The surface this binder covers is a patch of beta strands with a short loop beside it, on the T9SS type A sorting domain-containing protein of Riemerella anatipestifer. The binder is a nanobody, a single antibody domain with three variable loops, CDR1, CDR2 and CDR3.

Target sequence: MDDIVVTETTMSVSNINAKKINLVKNTVVDTQLLFGADADIKIYNVNGQLVKSAKVNNGEALNLSSLPKGVYIVSGEVNGEKVSQKIIKK

Starting nanobody: QVQLQESGGGLVQAGDSLRLSCAASGRTSSILNVGWFRQAPGKEREFVAGIIWNIGFTHYADFVKGRFTISRDNVKNTVYLQMNSLKPEDTAVYYCAATDDPGPPRTADGFDYWGQGTQVTVSS

Predicted structure:
């Protein structure tokens, strides 16, 4: 019995135009997270819990001084593309 | 539509290692998060490990305690779960799941696509 799945499209077919949109400018954060795009953003801790949401504009900073030191995932949608970036809060 | 196929399960002894594979096919360019879940008989499906595909960020359930490692191969569109120091309580059907949600979901209802599962049985 053969249960062969034929691959039509692979993730390795990503191109530069579809691939990398930086949502944030600084991935190591002391107090201010700087944004390089307009977006409705969400920030998650490593356990997948939502810890902050905001509507931001390109060039805007978001104060993260209240967040504990650690790793966070910043996600948003830029030009119709869903993006995630890792940040380190000091 | 995304199809996921797990492989690599089997019967092993406590202390052994196994490596599970999850091959993705179809419209895989939309996948942002991949996770491994497991379900023992009579229990609910529980999160094991996850990876955010485009940045390679990995995260694990507390019970893993460094015994399991999730990884990916971009060329093969495959996610792996390396399971070391296996215990009888790790006996379960292991499922691969995927979603285009950019957050790192850790519950089954956060995932859109599921494989059929691969059985892992760890004897004492």
């Amino acid at each position: 019995m053969d249960d062969i799945v034929v691959t039509e499209t692979t993730m390795s077919v990503s191109n530069i135009n579809a691939k990398k949109i930086n949502l944030v400018k600084n991935t190591v954060v002391d107090t201010q997270l700087l944004f390089g795009a307009d977006a409705d953003i969400k920030i998650y801790n490593v356990n997948g819990q939502l810890v902050k949401s905001a509507k931001v504009n390109n060039g805007e900073a978001l104060n993260l001084s209240s967040l504990p030191k650690g790793v966070y995932i910043v996600s948003g949608e830029v030009n119709g593309e869903k993006v995630s970036q890792k940040i380190i809060k000091k | 539509q995304v199809q996921l196929q797990e492989s690599g399960g089997g019967l092993v002894q406590a202390g052994d290692s196994l490596r599970l594979s999850c091959a993705a096919s179809g419209r895989t360019s939309s996948i942002l998060n991949v996770g491994w879940f497991r379900q023992a008989p009579g229990k609910e499906r529980e999160f094991v490990a996850g990876i955010i595909w485009n940045i390679g960020f990995t995260h694990y359930a507390d019970f893993v305690k460094g015994r399991f490692t999730i990884s990916r191969d971009n060329v093969k569109n495959t996610v792996y779960l390396q399971m070391n120091s296996l215990k009888p309580e790790d006996t379960a059907v292991y499922y691969c799941a995927a979603t285009d949600d950019p957050g790192p979901p850790r519950t089954a209802d956060g995932f859109d696509y599921w494989g059929q599962g691969t059985q892992v049985t760890v004897s004492s």

Residues are numbered sequentially along each chain, with no antibody numbering scheme, and every edit is in the binder. All structures and binding changes here are computed by a model rather than measured.

The first round tries I52F in CDR2. The model cannot place the starting nanobody reliably, so what the isoleucine touches is unknown. Introduced into this binder, I52F is a predicted setback for binding and is dropped. The variant's placement is also uncertain, leaving no contacts to explain why.

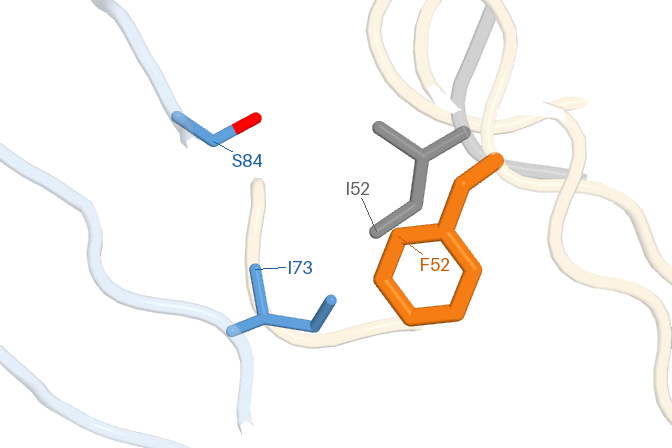
I52F near target I73 and S84, with the old side chain in gray, the new one in orange and target residues in blue. Throughout, dashed lines are the polar contacts of just the one model drawn; the discussion ignores those that don't recur across predictions.

Round two pairs edits in CDR1 and CDR2, L32V+F57I, again with no known contacts for the old residues. Carrying both, the binder is predicted to interact more weakly than the starting design, which stays. The model still finds no dependable arrangement, and neither edit can be singled out.

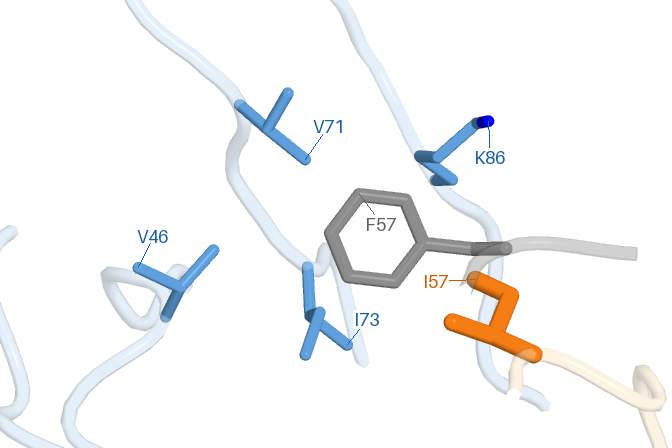
F57I with target V46, V71, I73 and K86.

Round three makes L32I+G56D in the same loops, where the original residues have no defined partners. Predicted affinity goes up, and this becomes the best design so far. There is now an interface to read: binder I32 rests against target K82, while binder D56 has no consistent contact. Isoleucine may suit the hydrocarbon stem of the lysine, or replacing a flexible glycine may steady CDR2, but the credit belongs to the pair.

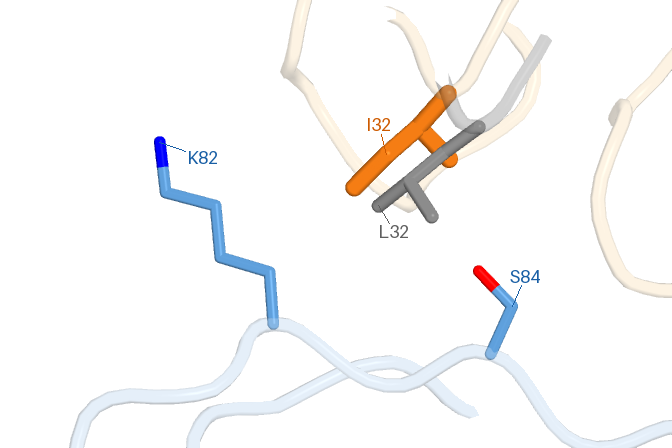
L32I beside target K82 and S84.

Round four moves to CDR3 with P104Y, replacing a proline that sits against target Y44 and G48. In the modelled complex, this change sharply reduces affinity, so proline stays. The binder no longer has a reliable placement. Tyrosine may be too bulky for this spot beside the target's loop.

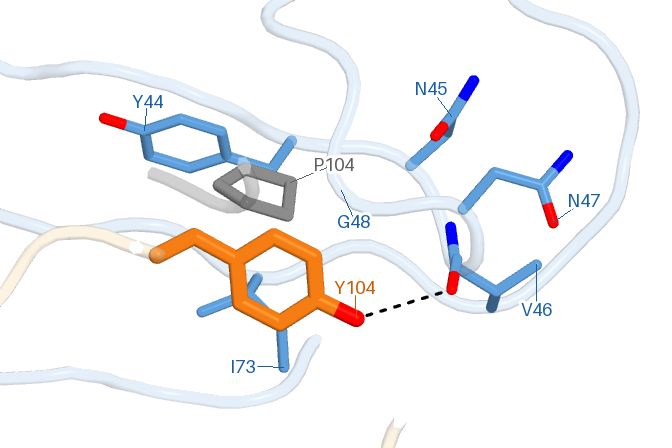
P104Y among target Y44, the N45 to G48 loop and I73.

Round five tries D101Y, at a CDR3 aspartate with no lasting hold on the target. The edit is a setback for predicted binding and is not kept. The tyrosine does lie against target Y44 and hydrogen bond to it, so the contacts do not explain the loss. A new interaction does not guarantee a better design.

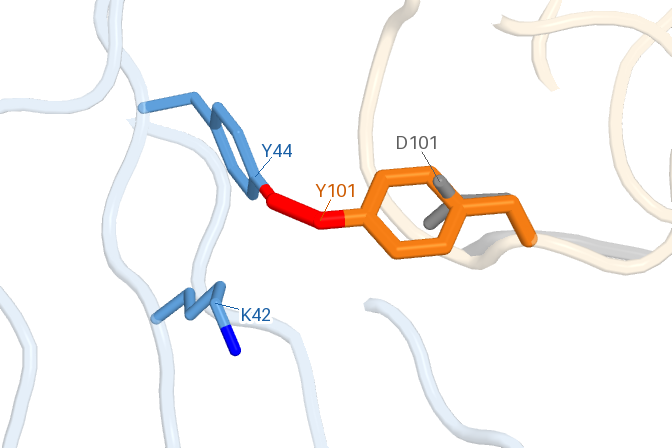
D101Y near target K42 and Y44, with the old binder laid onto the new pose.

Round six combines F57G+G103S. Binder F57 covers the hydrophobic target residues V46 and I73, while binder G103 only grazes target Y44 and S75. With these edits, the computed interaction is far weaker than that of the best design so far, and both are discarded. The pose becomes uncertain. Removing the ring could strip away hydrophobic packing, and serine could crowd or reshape CDR3, but this round cannot separate the two.

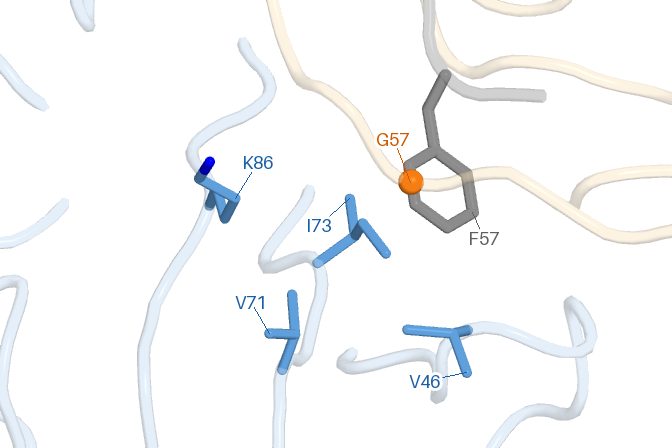
F57G with target V46, V71, I73 and K86.

Round seven is F57W+R106K. The phenylalanine lies on target V46 and I73, and the CDR3 arginine leans on target N47 and hydrogen bonds to its backbone. Predicted affinity goes down, so neither edit is retained. No trustworthy pose emerges. Both swaps stay within a chemical family, which suggests that exact shape matters in at least one of these places.

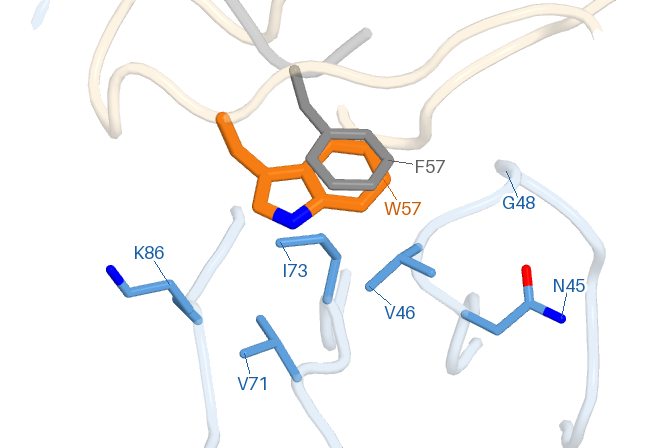
F57W near target N45, V46, G48, V71, I73 and K86.

Round eight returns to I52F, now on top of L32I+G56D, where the isoleucine touches target I73. For this binder in complex with the target, the change is predicted to enhance affinity, and it is carried forward. The phenylalanine reaches target S84 as well as I73, and the pose shifts: the backbone of binder D56 hydrogen bonds to target K86, and binder F57 extends its contact to target V71. The same edit lost in round one, so the larger ring probably helps only once the surrounding loops are suitably seated.

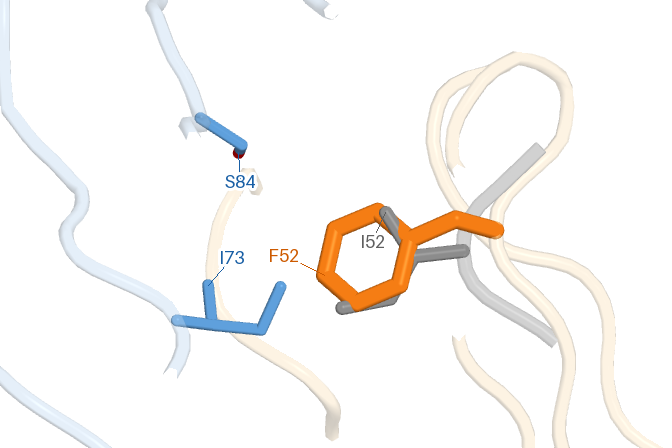
I52F with target I73 and S84, the old binder superimposed on the new pose.

Round nine tries P104F, at the proline that meets target Y44 and G48. Introduced here, it sets predicted binding back, and proline remains. The ring keeps those partners and adds target V46 and I73, but the binder moves, and its R106 loses both the hydrogen bond to target N47 and its packing against N47 and G48. The extra hydrophobic contact seems to cost the binder its grip on the loop.

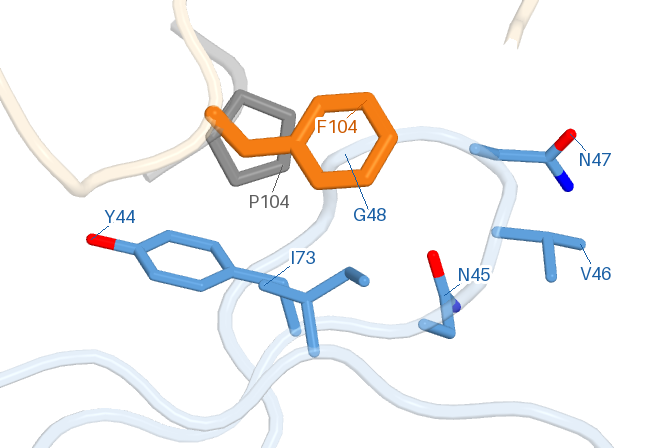
P104F among target Y44, the N45 to G48 loop and I73.

Round ten makes D100E+P104F. Binder D100 lies against target K82 and forms a salt bridge with it, while the proline touches target Y44 and G48. Carrying the pair, the binder is expected to bind far more weakly than the best design so far, which stands. The model cannot settle on a placement. Since the drop exceeds that of P104F alone, the longer acid probably adds a penalty.

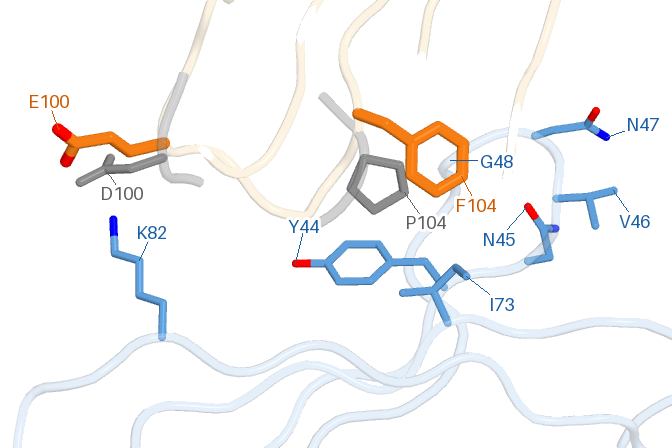
D100E+P104F with target Y44, the N45 to G48 loop, I73 and K82.

Round eleven tests R27T, at a CDR1 arginine that makes no regular contact with the target. Predicted affinity stays about the same, and the edit is not adopted. Threonine finds no partner either, so size and charge appear to matter little here.

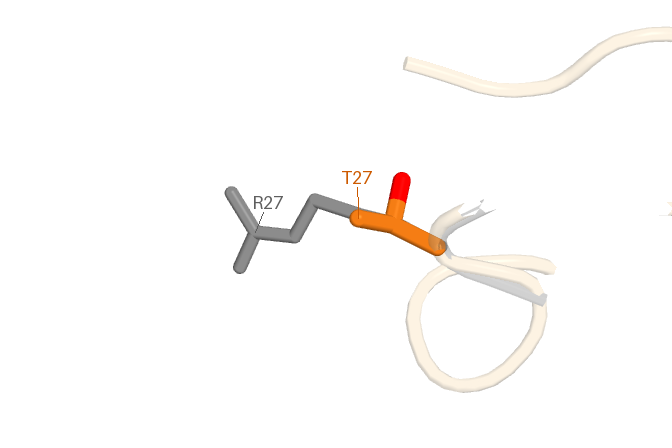
R27T, with the old binder laid onto the new pose and no target residue close enough to draw.

Round twelve brings I55T to CDR2, where the isoleucine presses on target S84. In the modelled complex, this greatly reduces affinity, and isoleucine is retained. The variant has no dependable pose. Threonine is branched like isoleucine but smaller and polar, so the lost nonpolar surface is a likely cause.

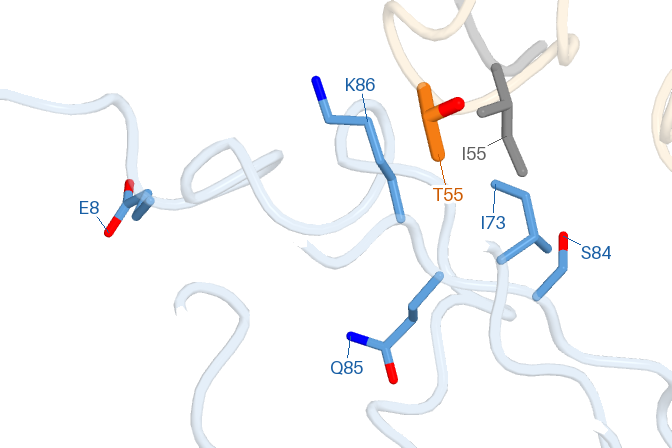
I55T near target E8, I73, S84, Q85 and K86.

Round thirteen tries S30Y, at a CDR1 serine with no steady partner on the target. Introduced into this binder, it is roughly neutral for predicted binding, and serine stays. The pose shifts, but the tyrosine makes no lasting contact, which may be why its bulk gains nothing.

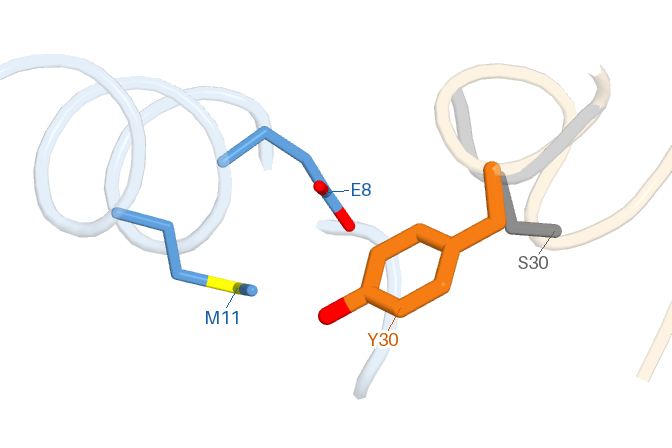
S30Y near target E8 and M11, with the old binder laid onto the new pose.

Round fourteen makes P104V, again replacing the proline against target Y44 and G48. With valine, the modelled interaction is stronger, and this becomes the best design so far. Valine keeps both contacts and adds target I73, although binder I32 leaves target K82. Unlike phenylalanine, it reaches I73 without dislodging binder R106. A compact hydrophobic side chain seems to fill this space where aromatic rings overfill it.

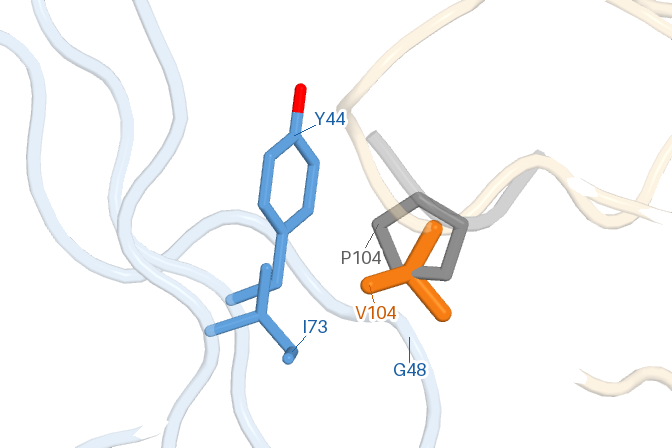
P104V with target Y44, G48 and I73.

Round fifteen, F52Y, adds a hydroxyl to the ring that sits on target I73 and S84. Predicted affinity falls, so phenylalanine stays. Tyrosine holds the same contacts and hydrogen bonds to target S84. Around target K82, binder I32 regains contact, while binder D100 loses its packing and gains a backbone hydrogen bond. These mixed changes give no clear explanation, though taking a hydroxyl out of water may cost more than its new bond repays.

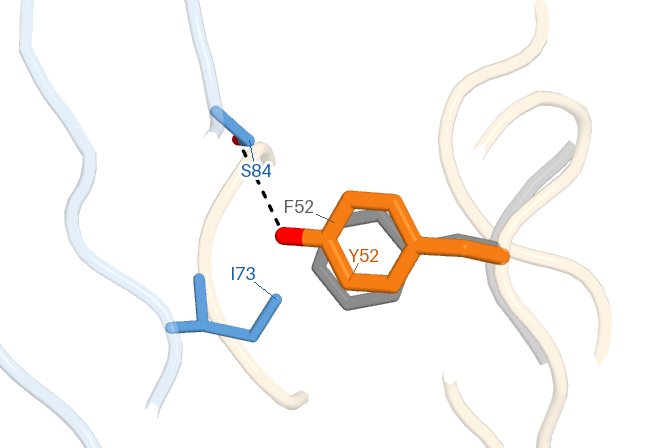
F52Y beside target I73 and S84.

Round sixteen tests F57R, at the ring that now spans target V46, V71 and I73. For the complex, this is a large loss of computed affinity, and the edit is rejected. The binder cannot be placed with confidence. Those target side chains are all hydrophobic and probably offer nothing to offset burying a charge.

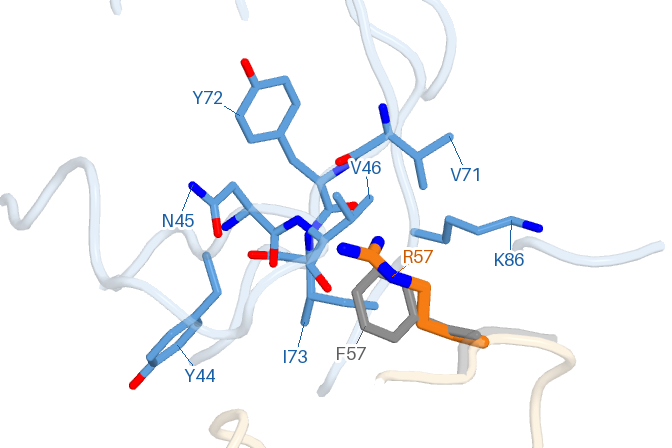
F57R near target Y44, V46, V71, I73 and K86, with the variant laid onto the earlier design's pose.

Round seventeen tries D100E alone, lengthening the acid that nestles against target K82 in a salt bridge. The edit is a predicted setback for binding, and aspartate remains. Glutamate only brushes the lysine. Binder I32 returns to target K82, but binder R106 loses contact with target G48. With the charge unchanged, the likely problem is geometry: the shorter side chain puts its carboxylate where the lysine can pair with it.

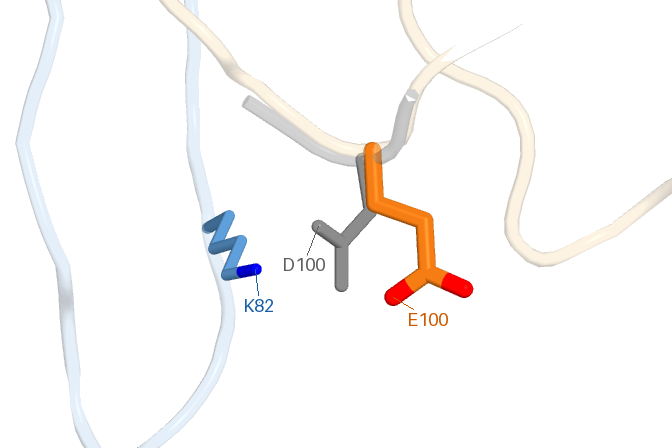
D100E beside target K82.

Round eighteen makes R106W. The arginine lies along target N47 and G48 and hydrogen bonds to the N47 backbone. Carrying tryptophan, the binder has a far weaker predicted interaction than the best design so far, so arginine is kept. No reliable pose remains. A broad, rigid ring probably cannot reproduce the flexible reach and hydrogen bonding of arginine.

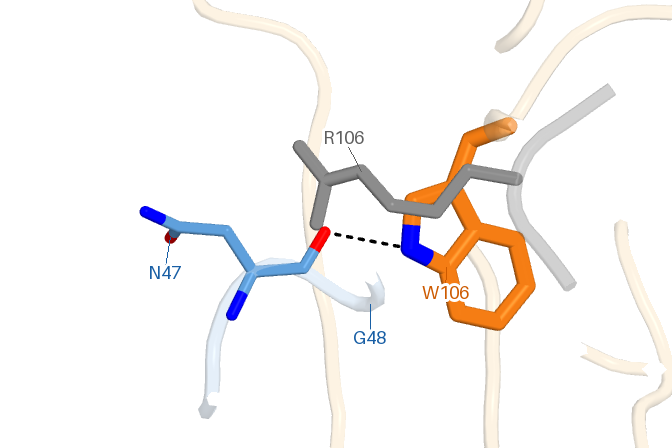
R106W with target N47 and G48.

Round nineteen tries G103V, at the glycine that skims target Y44 and S75. Predicted affinity drops steeply, and glycine stays. The binder's placement again becomes uncertain. There may be no room for a side chain, or CDR3 may need a backbone bend that glycine allows. Either reading also fits the loss with F57G+G103S.

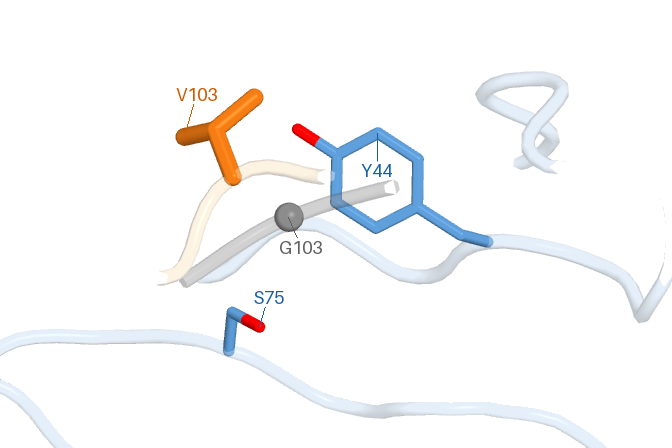
G103V near target Y44 and S75.

The best design overall comes from round fourteen and carries L32I+I52F+G56D+P104V. Its predicted binding is far better than that of the starting nanobody, and the model is confident of its interface.

Final nanobody: QVQLQESGGGLVQAGDSLRLSCAASGRTSSIINVGWFRQAPGKEREFVAGIFWNIDFTHYADFVKGRFTISRDNVKNTVYLQMNSLKPEDTAVYYCAATDDPGVPRTADGFDYWGQGTQVTVSS

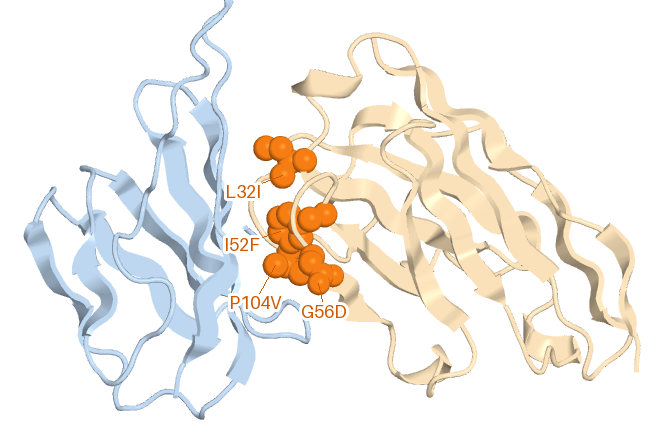
The whole final complex, with the target in pale blue, the binder in pale orange and side chains that differ from the start as orange spheres.

Against this target, the predictions favor a closely fitted hydrophobic center built from CDR2 and CDR3. Binder F52, F57 and V104 converge on target I73, with F57 also covering target V46 and V71, and binder I55 lies against target S84 and K86. The favored side chains are phenylalanine at 57, isoleucine at 55, compact valine at 104 and, once L32I+G56D is present, phenylalanine at 52. That pair is best kept together, since its effects are never separated and the final contacts do not explain either side chain.

Around the center, the predictions favor polar contacts with suitable reach: a short aspartate at binder position 100 for target K82, and arginine at 106 for the backbone of target N47. The binder's backbone adds hydrogen bonds from D56 to target K86 and from P102 to target S84, and that proline also rests on target S75 and K82. Next to it, position 103 does best as glycine.

The modelled results argue against aromatic rings at binder positions 104 and 106, tyrosine at 52 or 101, threonine at 55, a positive charge at 57, a longer acid at 100 and added bulk at 103. The edits at 27 and 30 make little difference. Above all, the predictions favor adding hydrophobic contact at the center while leaving the salt bridge and the hold on the target's loop intact.